Scientist: The target is the DNA mismatch repair protein MutS from Verrucomicrobiaceae, with this sequence: MDDEEPVEILIRDEIDLHTFRPNEIGELLPEYFHACREKGILAVRVIHGKGTGTLREGVVRLLDKLPEVESYQAAGAGSGGWGATWVYLAPL

The starting minibinder is: MSREERRKRRRKRFLERALRAFEEEGFSEEELEKARRIMEALMESPEEEMYEIVRKYSSGASIKFKLYMSQFLMQFMEMMEEEEEEEEEEEAQ

Structure prediction before any mutation:
Amino acid sequence: MDDEEPVEILIRDEIDLHTFRPNEIGELLPEYFHACREKGILAVRVIHGKGTGTLREGVVRLLDKLPEVESYQAAGAGSGGWGATWVYLAPL
Amino acid sequence: MSREERRKRRRKRFLERALRAFEEEGFSEEELEKARRIMEALMESPEEEMYEIVRKYSSGASIKFKLYMSQFLMQFMEMMEEEEEEEEEEEAQ
Repeated sequence: MDDEEPVEILIRDEIDLHTFRPNEIGELLPEYFHACREKGILAVRVIHGKGTGTLREGVVRLLDKLPEVESYQAAGAGSGGWGATWVYLAPL
Repeated sequence: MSREERRKRRRKRFLERALRAFEEEGFSEEELEKARRIMEALMESPEEEMYEIVRKYSSGASIKFKLYMSQFLMQFMEMMEEEEEEEEEEEAQ
């Protein structure tokens, strides 16, 4: 019997953009959103950091263009705040 | 068992389960070899080098692979943070 909790690697409802170059984000986020929708995950937190806001602005512009994105909003204080954005996806 | 040995065993177990998940997702054998090499390197690396290791060794892989590896790394770092919290609690006793 497998007593281990499954490691869901795991398209999770959270993605950290630190492991990607900024120019990869436009291809990456649509792929991530599609993977989430395939697994029934429709509310996701995109972590882009607080910095100067340049990466956040690029992410938001992309979200405005993607048909699978129903809405998005800044994460609340204490859950990433301006360093993250909640994105709500249309189901497949 | 020493704290260092416990830490290595826990991390190794986590990485082995992660590799099984990559295998089940259907990545190519070349990408699975990249995943194995990344995970081996992470066992030997300080935390501050881990993003660089993942970026370096994922070079040339598919966007899907990079996505899954990013998800894995985030969870691996969460596990390491939990280890540190547990060790601090042990020291307080």

All structures and binding outcomes here are computed predictions, with no measurements behind them.

How does Leu67Asn + Gln75His in the binder affect the favourability of binding?

Colleague: Predicted favourability goes down. In helix 4, Leu67 nestles against the target's Ile11, Glu31 and Tyr32, whereas Asn67 keeps only Tyr32. His75 still meets target Arg12, so the likelier cost is putting a polar amide in a largely hydrophobic site.

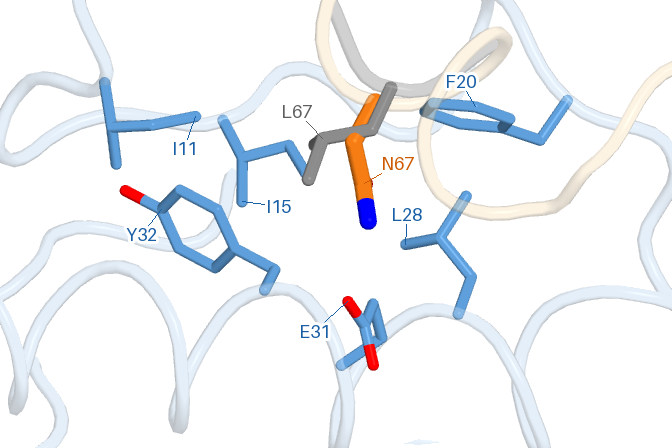
Leu67Asn, with the old side chain gray, the new one orange, and target residues including Ile11, Glu31 and Tyr32 blue. Here and below, any dashes link polar atoms that lie close in one sampled model; only those that persist from model to model count as bonds in the text.

Scientist: Does Ala18Gln + Ala21Leu gain or lose affinity?

Colleague: Neither; predicted affinity is about the same, so the starting design stays. Both helix 1 alanines rest on target Ile9. Their larger replacements leave it, with Leu21 lying against the target's Val7, Glu8 and Leu10. New hydrogen bonds from helix 4 to the target backbone may offset the loss.

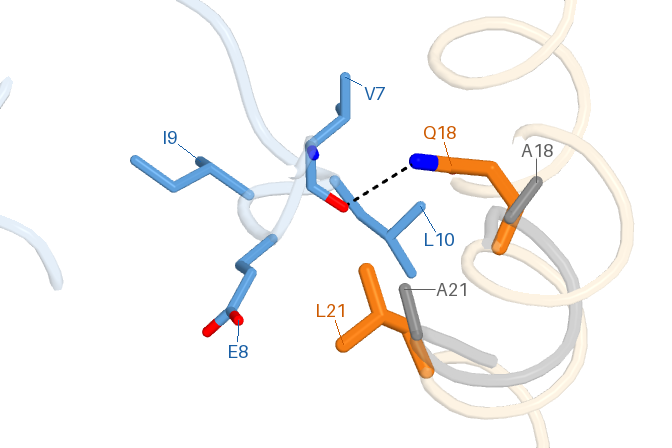
Ala18Gln + Ala21Leu beside target Val7, Glu8, Ile9 and Leu10.

Scientist: Is the Lys64Asn + Leu67Asn mutant a stronger binder?

Colleague: No, it is predicted to be far weaker. It has no reliable bound arrangement, so new contacts can't be read. Lys64 only grazes target Glu31, which makes losing Leu67 the main suspect, though both mutations may contribute.

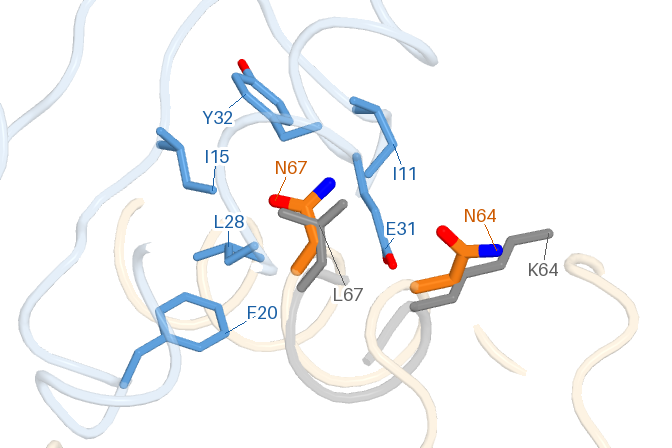
Lys64Asn + Leu67Asn with target Ile11, Leu28, Glu31 and Tyr32.

Scientist: How does Arg13Val + Glu78Gln alter recognition of the target?

Colleague: Modelled recognition is essentially unchanged, and neither mutation is kept. Val13 drops a faint contact with target Glu4. Gln78 gives up a salt bridge to target Arg12 but also removes a negative charge near target Glu14, so the effects may cancel.

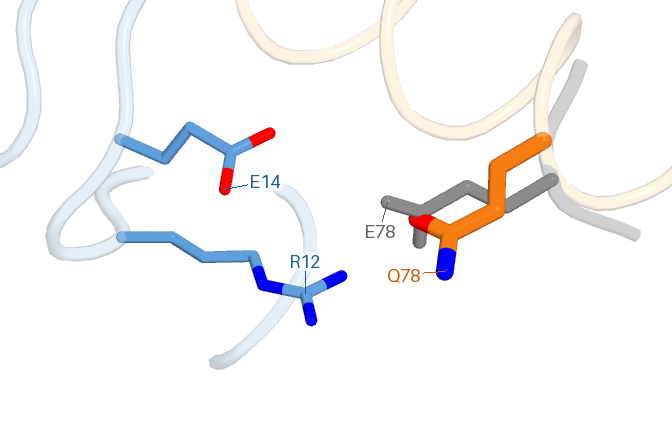
Glu78Gln beside target Arg12 and Glu14.

Scientist: What does Ile63Leu + Ser70Pro do to the favourability of binding?

Colleague: It falls in the prediction. Leu63 touches the same target residues as isoleucine, but Pro70 loses serine's hydrogen bond to target Thr19. Proline may also distort helix 4, since it lacks the backbone NH that a helix relies on.

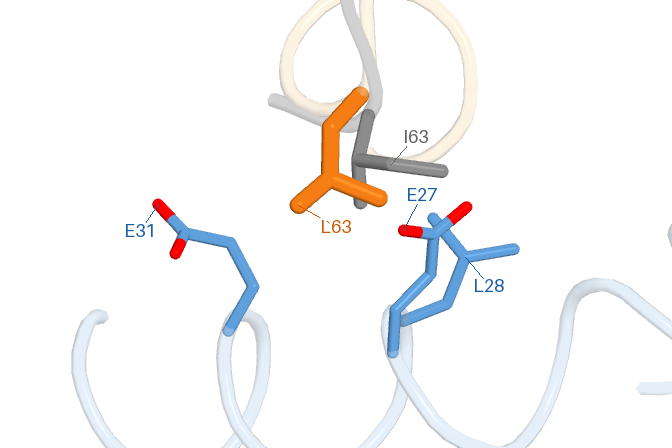
Ile63Leu beside target Glu27, Leu28 and Glu31.

Scientist: Is affinity gained or lost with Leu67Ala + Leu73Ile?

Colleague: A great deal of predicted affinity is lost, and the binder can't be placed with confidence. Leu73 only brushes target Thr19, while alanine is probably too short to fill Leu67's site. Each mutant lacking Leu67 fares worse, although none changes it alone.

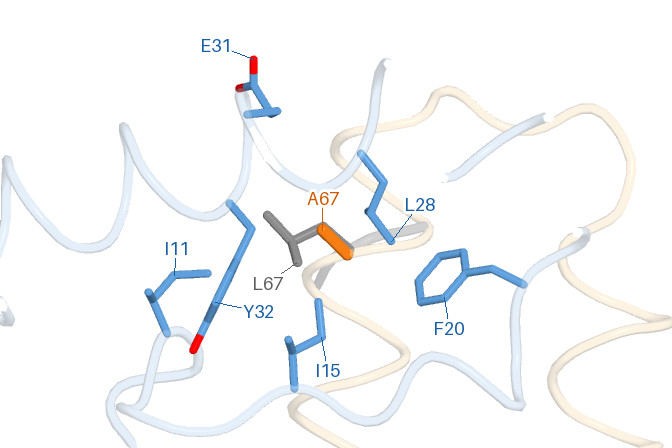
Leu67Ala with target Ile11, Leu28, Glu31 and Tyr32.

Scientist: Does Ala21Ser + Met77Arg bind more strongly?

Colleague: Yes, it is predicted to, and it becomes the best design so far. Ser21 trades alanine's contact with target Ile9 for a hydrogen bond to the backbone of target Val7, which binder Arg17 now bonds to as well. A small polar residue plausibly suits this exposed backbone. Position 77 has no lasting contact either way, but an indirect contribution can't be excluded.

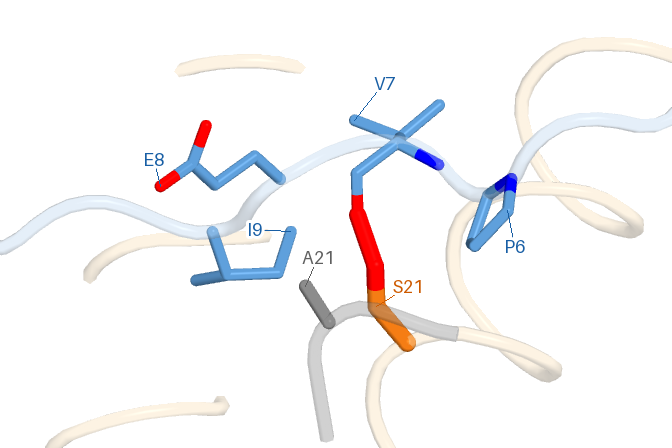
Ala21Ser beside target Pro6, Val7, Glu8 and Ile9.

Scientist: On that background, how does the binder's Glu24Val + Lys66Asn change recognition?

Colleague: Predicted recognition worsens. Lys66 forms a salt bridge with the target's own Glu24, whereas the shorter, neutral Asn66 just skims target Phe20. Binder position 24 also loses contact with target Pro6, but the missing charge pair seems the likelier cause.

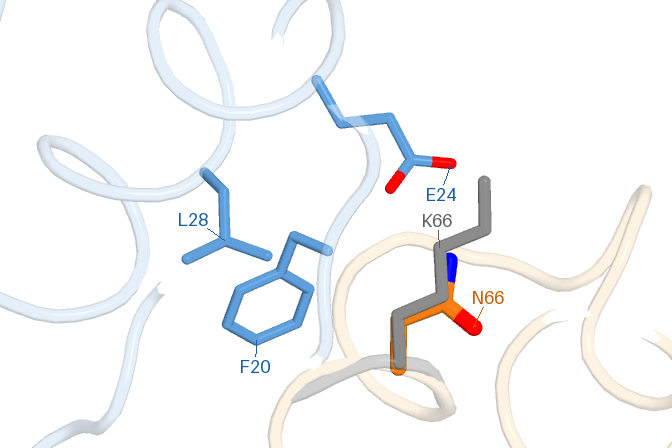
Lys66Asn with target Phe20, Glu24 and Leu28.

Scientist: How is the favourability of binding affected by Arg55Asn + Glu78Ile?

Colleague: It is computed to go down. From helix 3, Arg55 hydrogen-bonds to the backbone of target His18 and lies along the target's Thr19, Phe20 and Arg21. Asn55 hardly reaches Thr19, and Ile78 loses the salt bridge to target Arg12. Losing that bridge is tolerated in the Gln78 mutant, which points toward Arg55.

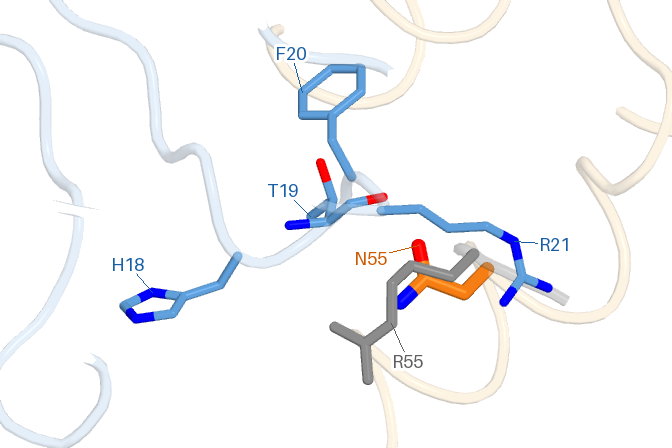
Arg55Asn beside target His18, Thr19, Phe20 and Arg21.

Scientist: Does Tyr68Asp + Gln71Asp gain or lose affinity?

Colleague: It loses heavily in the prediction, with no trustworthy bound structure. Tyr68 normally covers target Ile9, while Gln71 touches target Ile11 and hydrogen-bonds to the backbone of target Arg12 and Glu14. Aspartates are poor substitutes for either job, and this acidic surface probably repels them.

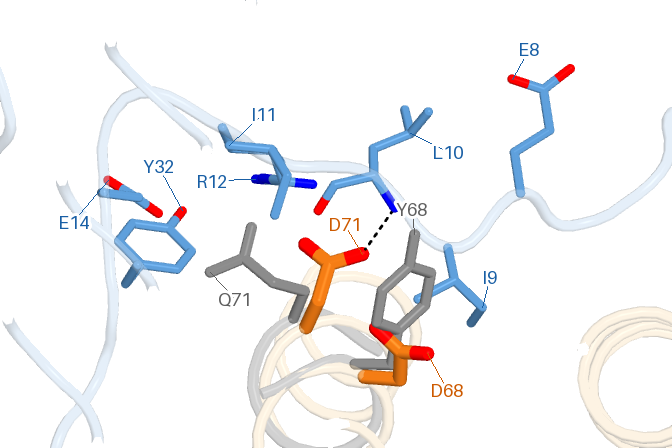
Tyr68Asp + Gln71Asp with target Ile9, Ile11, Arg12 and Glu14.

Scientist: Is the binder stronger with Glu24Phe + Tyr51Asn?

Colleague: No, it is expected to bind about as well, and isn't kept. Asn51 retains target Thr19 but loses target His18 and the hydrogen bond to target Asp16, while Phe24 leaves target Pro6. New helix 1 contacts with target Leu10 may compensate.

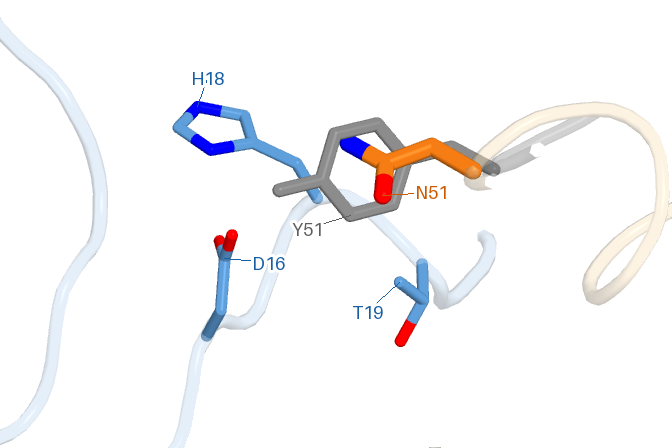
Tyr51Asn beside target Asp16, His18 and Thr19.

Scientist: What happens to recognition with Arg55Asn + Tyr68Met?

Colleague: Modelled recognition worsens sharply. Asn55 again keeps only target Thr19. Met68 still meets target Ile9, but binder Gln71 loses touch with target Ile11. The drop exceeds that of the other Asn55 mutant, hinting that the aromatic ring at 68 matters too.

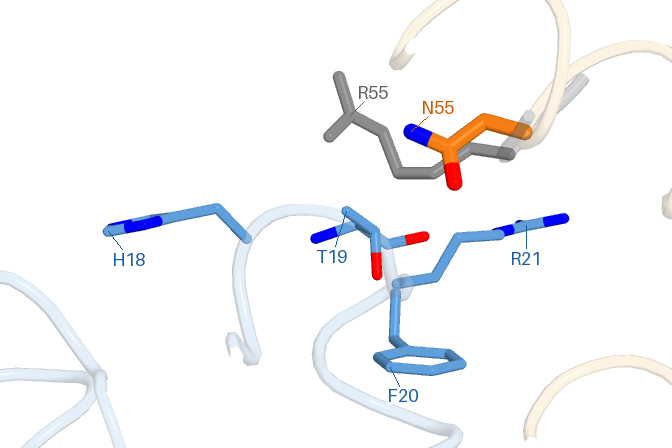
Arg55Asn with target His18, Thr19, Phe20 and Arg21.

Scientist: How does Ile63Lys affect the favourability of binding?

Colleague: Predicted favourability goes up, making this the best design so far. Lys63 keeps isoleucine's contacts with target Leu28 and Glu31, though not Glu27. Lysine offers a hydrocarbon stem with a positive tip, which probably suits this acidic target helix, even though no salt bridge appears.

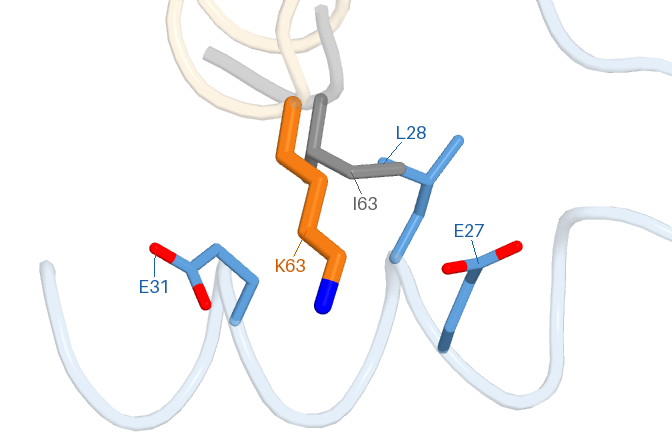
Ile63Lys beside target Glu27, Leu28 and Glu31.

Scientist: Does that binder gain or lose affinity with Arg17Ser + Glu24Arg?

Colleague: It gains predicted affinity, and both mutations are carried forward. Ser17 stays against target Val7 and adds a hydrogen bond to its backbone. Binder position 24 has no stable contact before or after, but reversing its charge could help near an acidic target. Either mutation may be responsible.

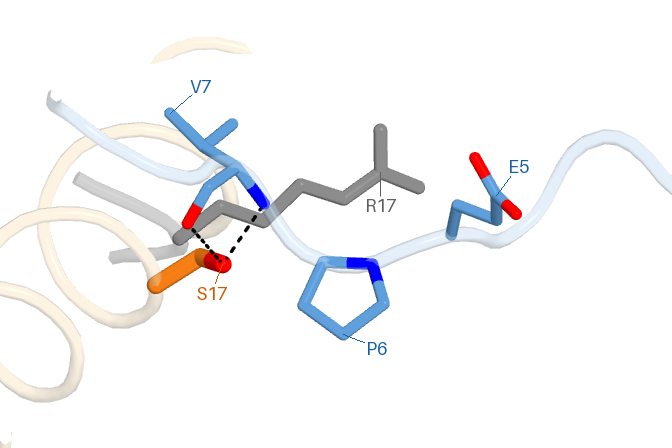
Arg17Ser beside target Glu5, Pro6 and Val7.

Scientist: Does Glu78Lys make a stronger binder?

Colleague: No, predicted binding is about the same, so Glu78 stays. Lys78 makes no persistent contact, dropping both the salt bridge to target Arg12 and the like-charge pairing with target Glu14. That bridge seems to bring little net benefit.

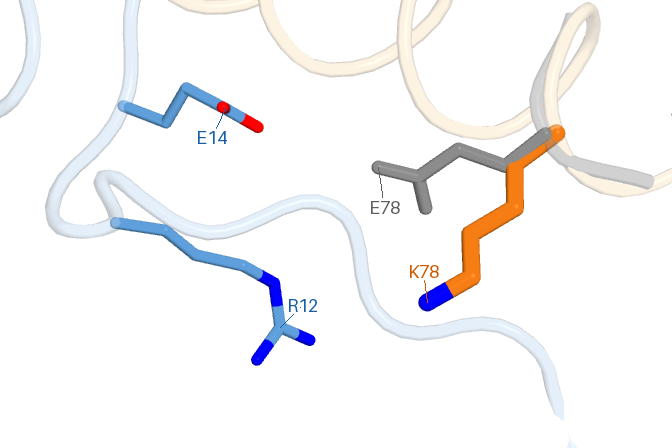
Glu78Lys with target Arg12 and Glu14.

Scientist: How does Lys66His + Met74Phe alter recognition?

Colleague: It becomes far worse in the prediction. His66 touches target Phe20 but loses target Leu28 and the salt bridge to target Glu24. Met74 lies along the target strand at Glu14, Ile15 and Asp16, whereas Phe74 keeps only Glu14 of these and reaches target Ile47. A rigid ring may follow that strand less well.

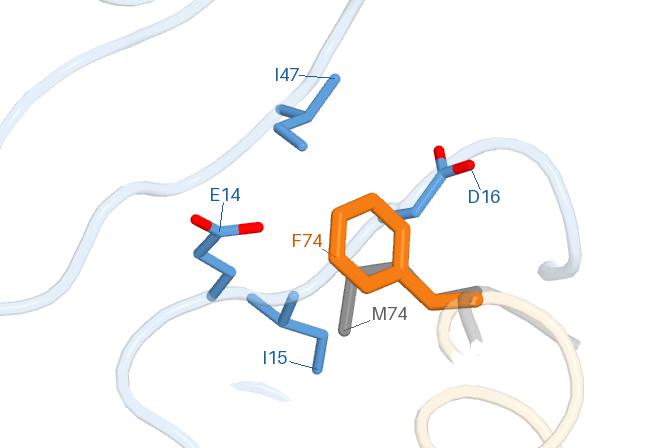
Met74Phe with target Glu14, Ile15, Asp16 and Ile47.

Scientist: Is binding more or less favourable with Met74Val + Glu78Trp?

Colleague: It is computed to be less favourable. Val74 only grazes target Glu14 and Asp16, and Trp78 swaps the salt bridge for a faint touch on that same Glu14. Binder Ser70 also loses its bond to the target's Asp16 backbone. Since position 78 tolerates other changes, valine's short reach is the likelier problem.

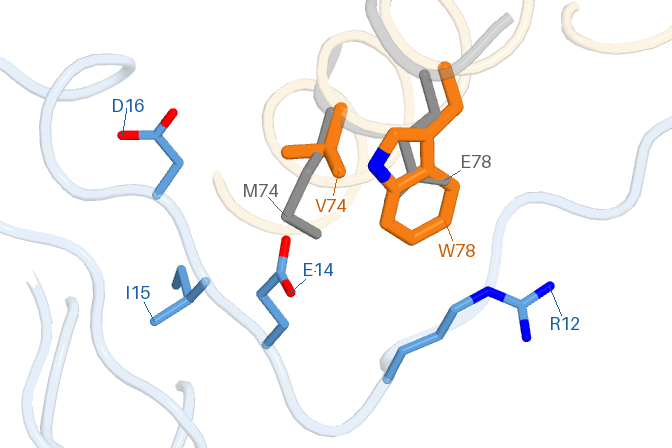
Met74Val + Glu78Trp with target Arg12, Glu14, Ile15 and Asp16.

Scientist: Does Ser17Arg + Gln75Pro gain or lose affinity?

Colleague: It shows a large predicted loss. The restored Arg17 hydrogen-bonds to the target backbone at Glu5 and Val7, but Pro75 loses glutamine's bond to the backbone of target Glu8. Contacts with target Ile9 and Ile11 also thin out. Proline may disturb helix 4, though its effect isn't isolated.

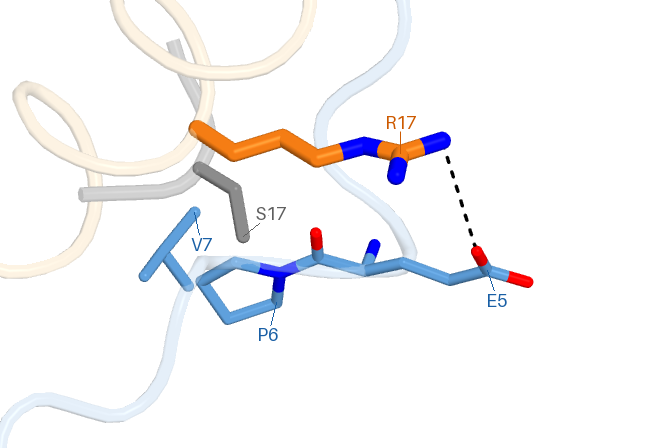
Ser17Arg beside target Glu5, Pro6 and Val7.

Scientist: Which design is best overall?

Colleague: The one carrying Arg17Ser + Ala21Ser + Glu24Arg + Ile63Lys + Met77Arg. It is predicted to bind far better than the start, with a confidently modelled interface. Its sequence is: MSREERRKRRRKRFLESALRSFEREGFSEEELEKARRIMEALMESPEEEMYEIVRKYSSGASKKFKLYMSQFLMQFREMMEEEEEEEEEEEAQ

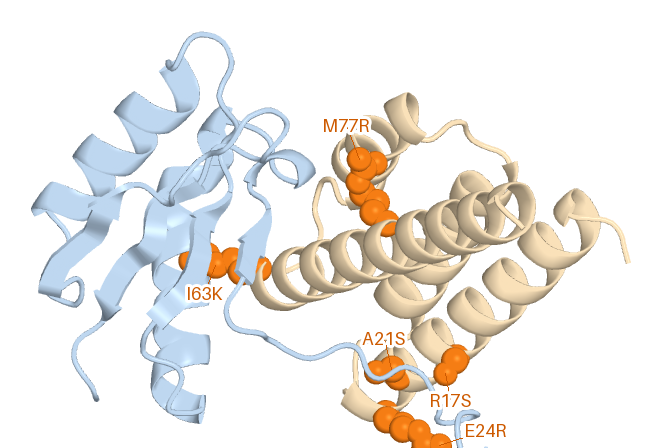
The final complex, with the target pale blue, the binder pale orange and side chains that differ from the start as orange spheres.

Scientist: What does this target want from a binder?

Colleague: The predictions favor an unbroken helix 4 with a hydrophobic centre: Leu67 against target Leu28 and Tyr32, Tyr68 over target Ile9 and Ile11, and flexible Met74 along the target strand. Ser70, Gln71 and Gln75 add hydrogen bonds. Around these, they favor lysines at 63 and 66 facing the acidic target helix, a long arginine at 55 along the target's His18 to Arg21, and small hydrogen-bonding residues at 17 and 21 beside the target's Val7 to Ile9.

Binder positions 51 and 78 look more forgiving. The predictions argue against prolines in helix 4, aspartates at 68 and 71, a small or polar residue at 67, valine or phenylalanine at 74, and giving up Arg55 or Lys66. Most of these preferences are inferred from paired mutations, and only the gain from Lys63 is isolated.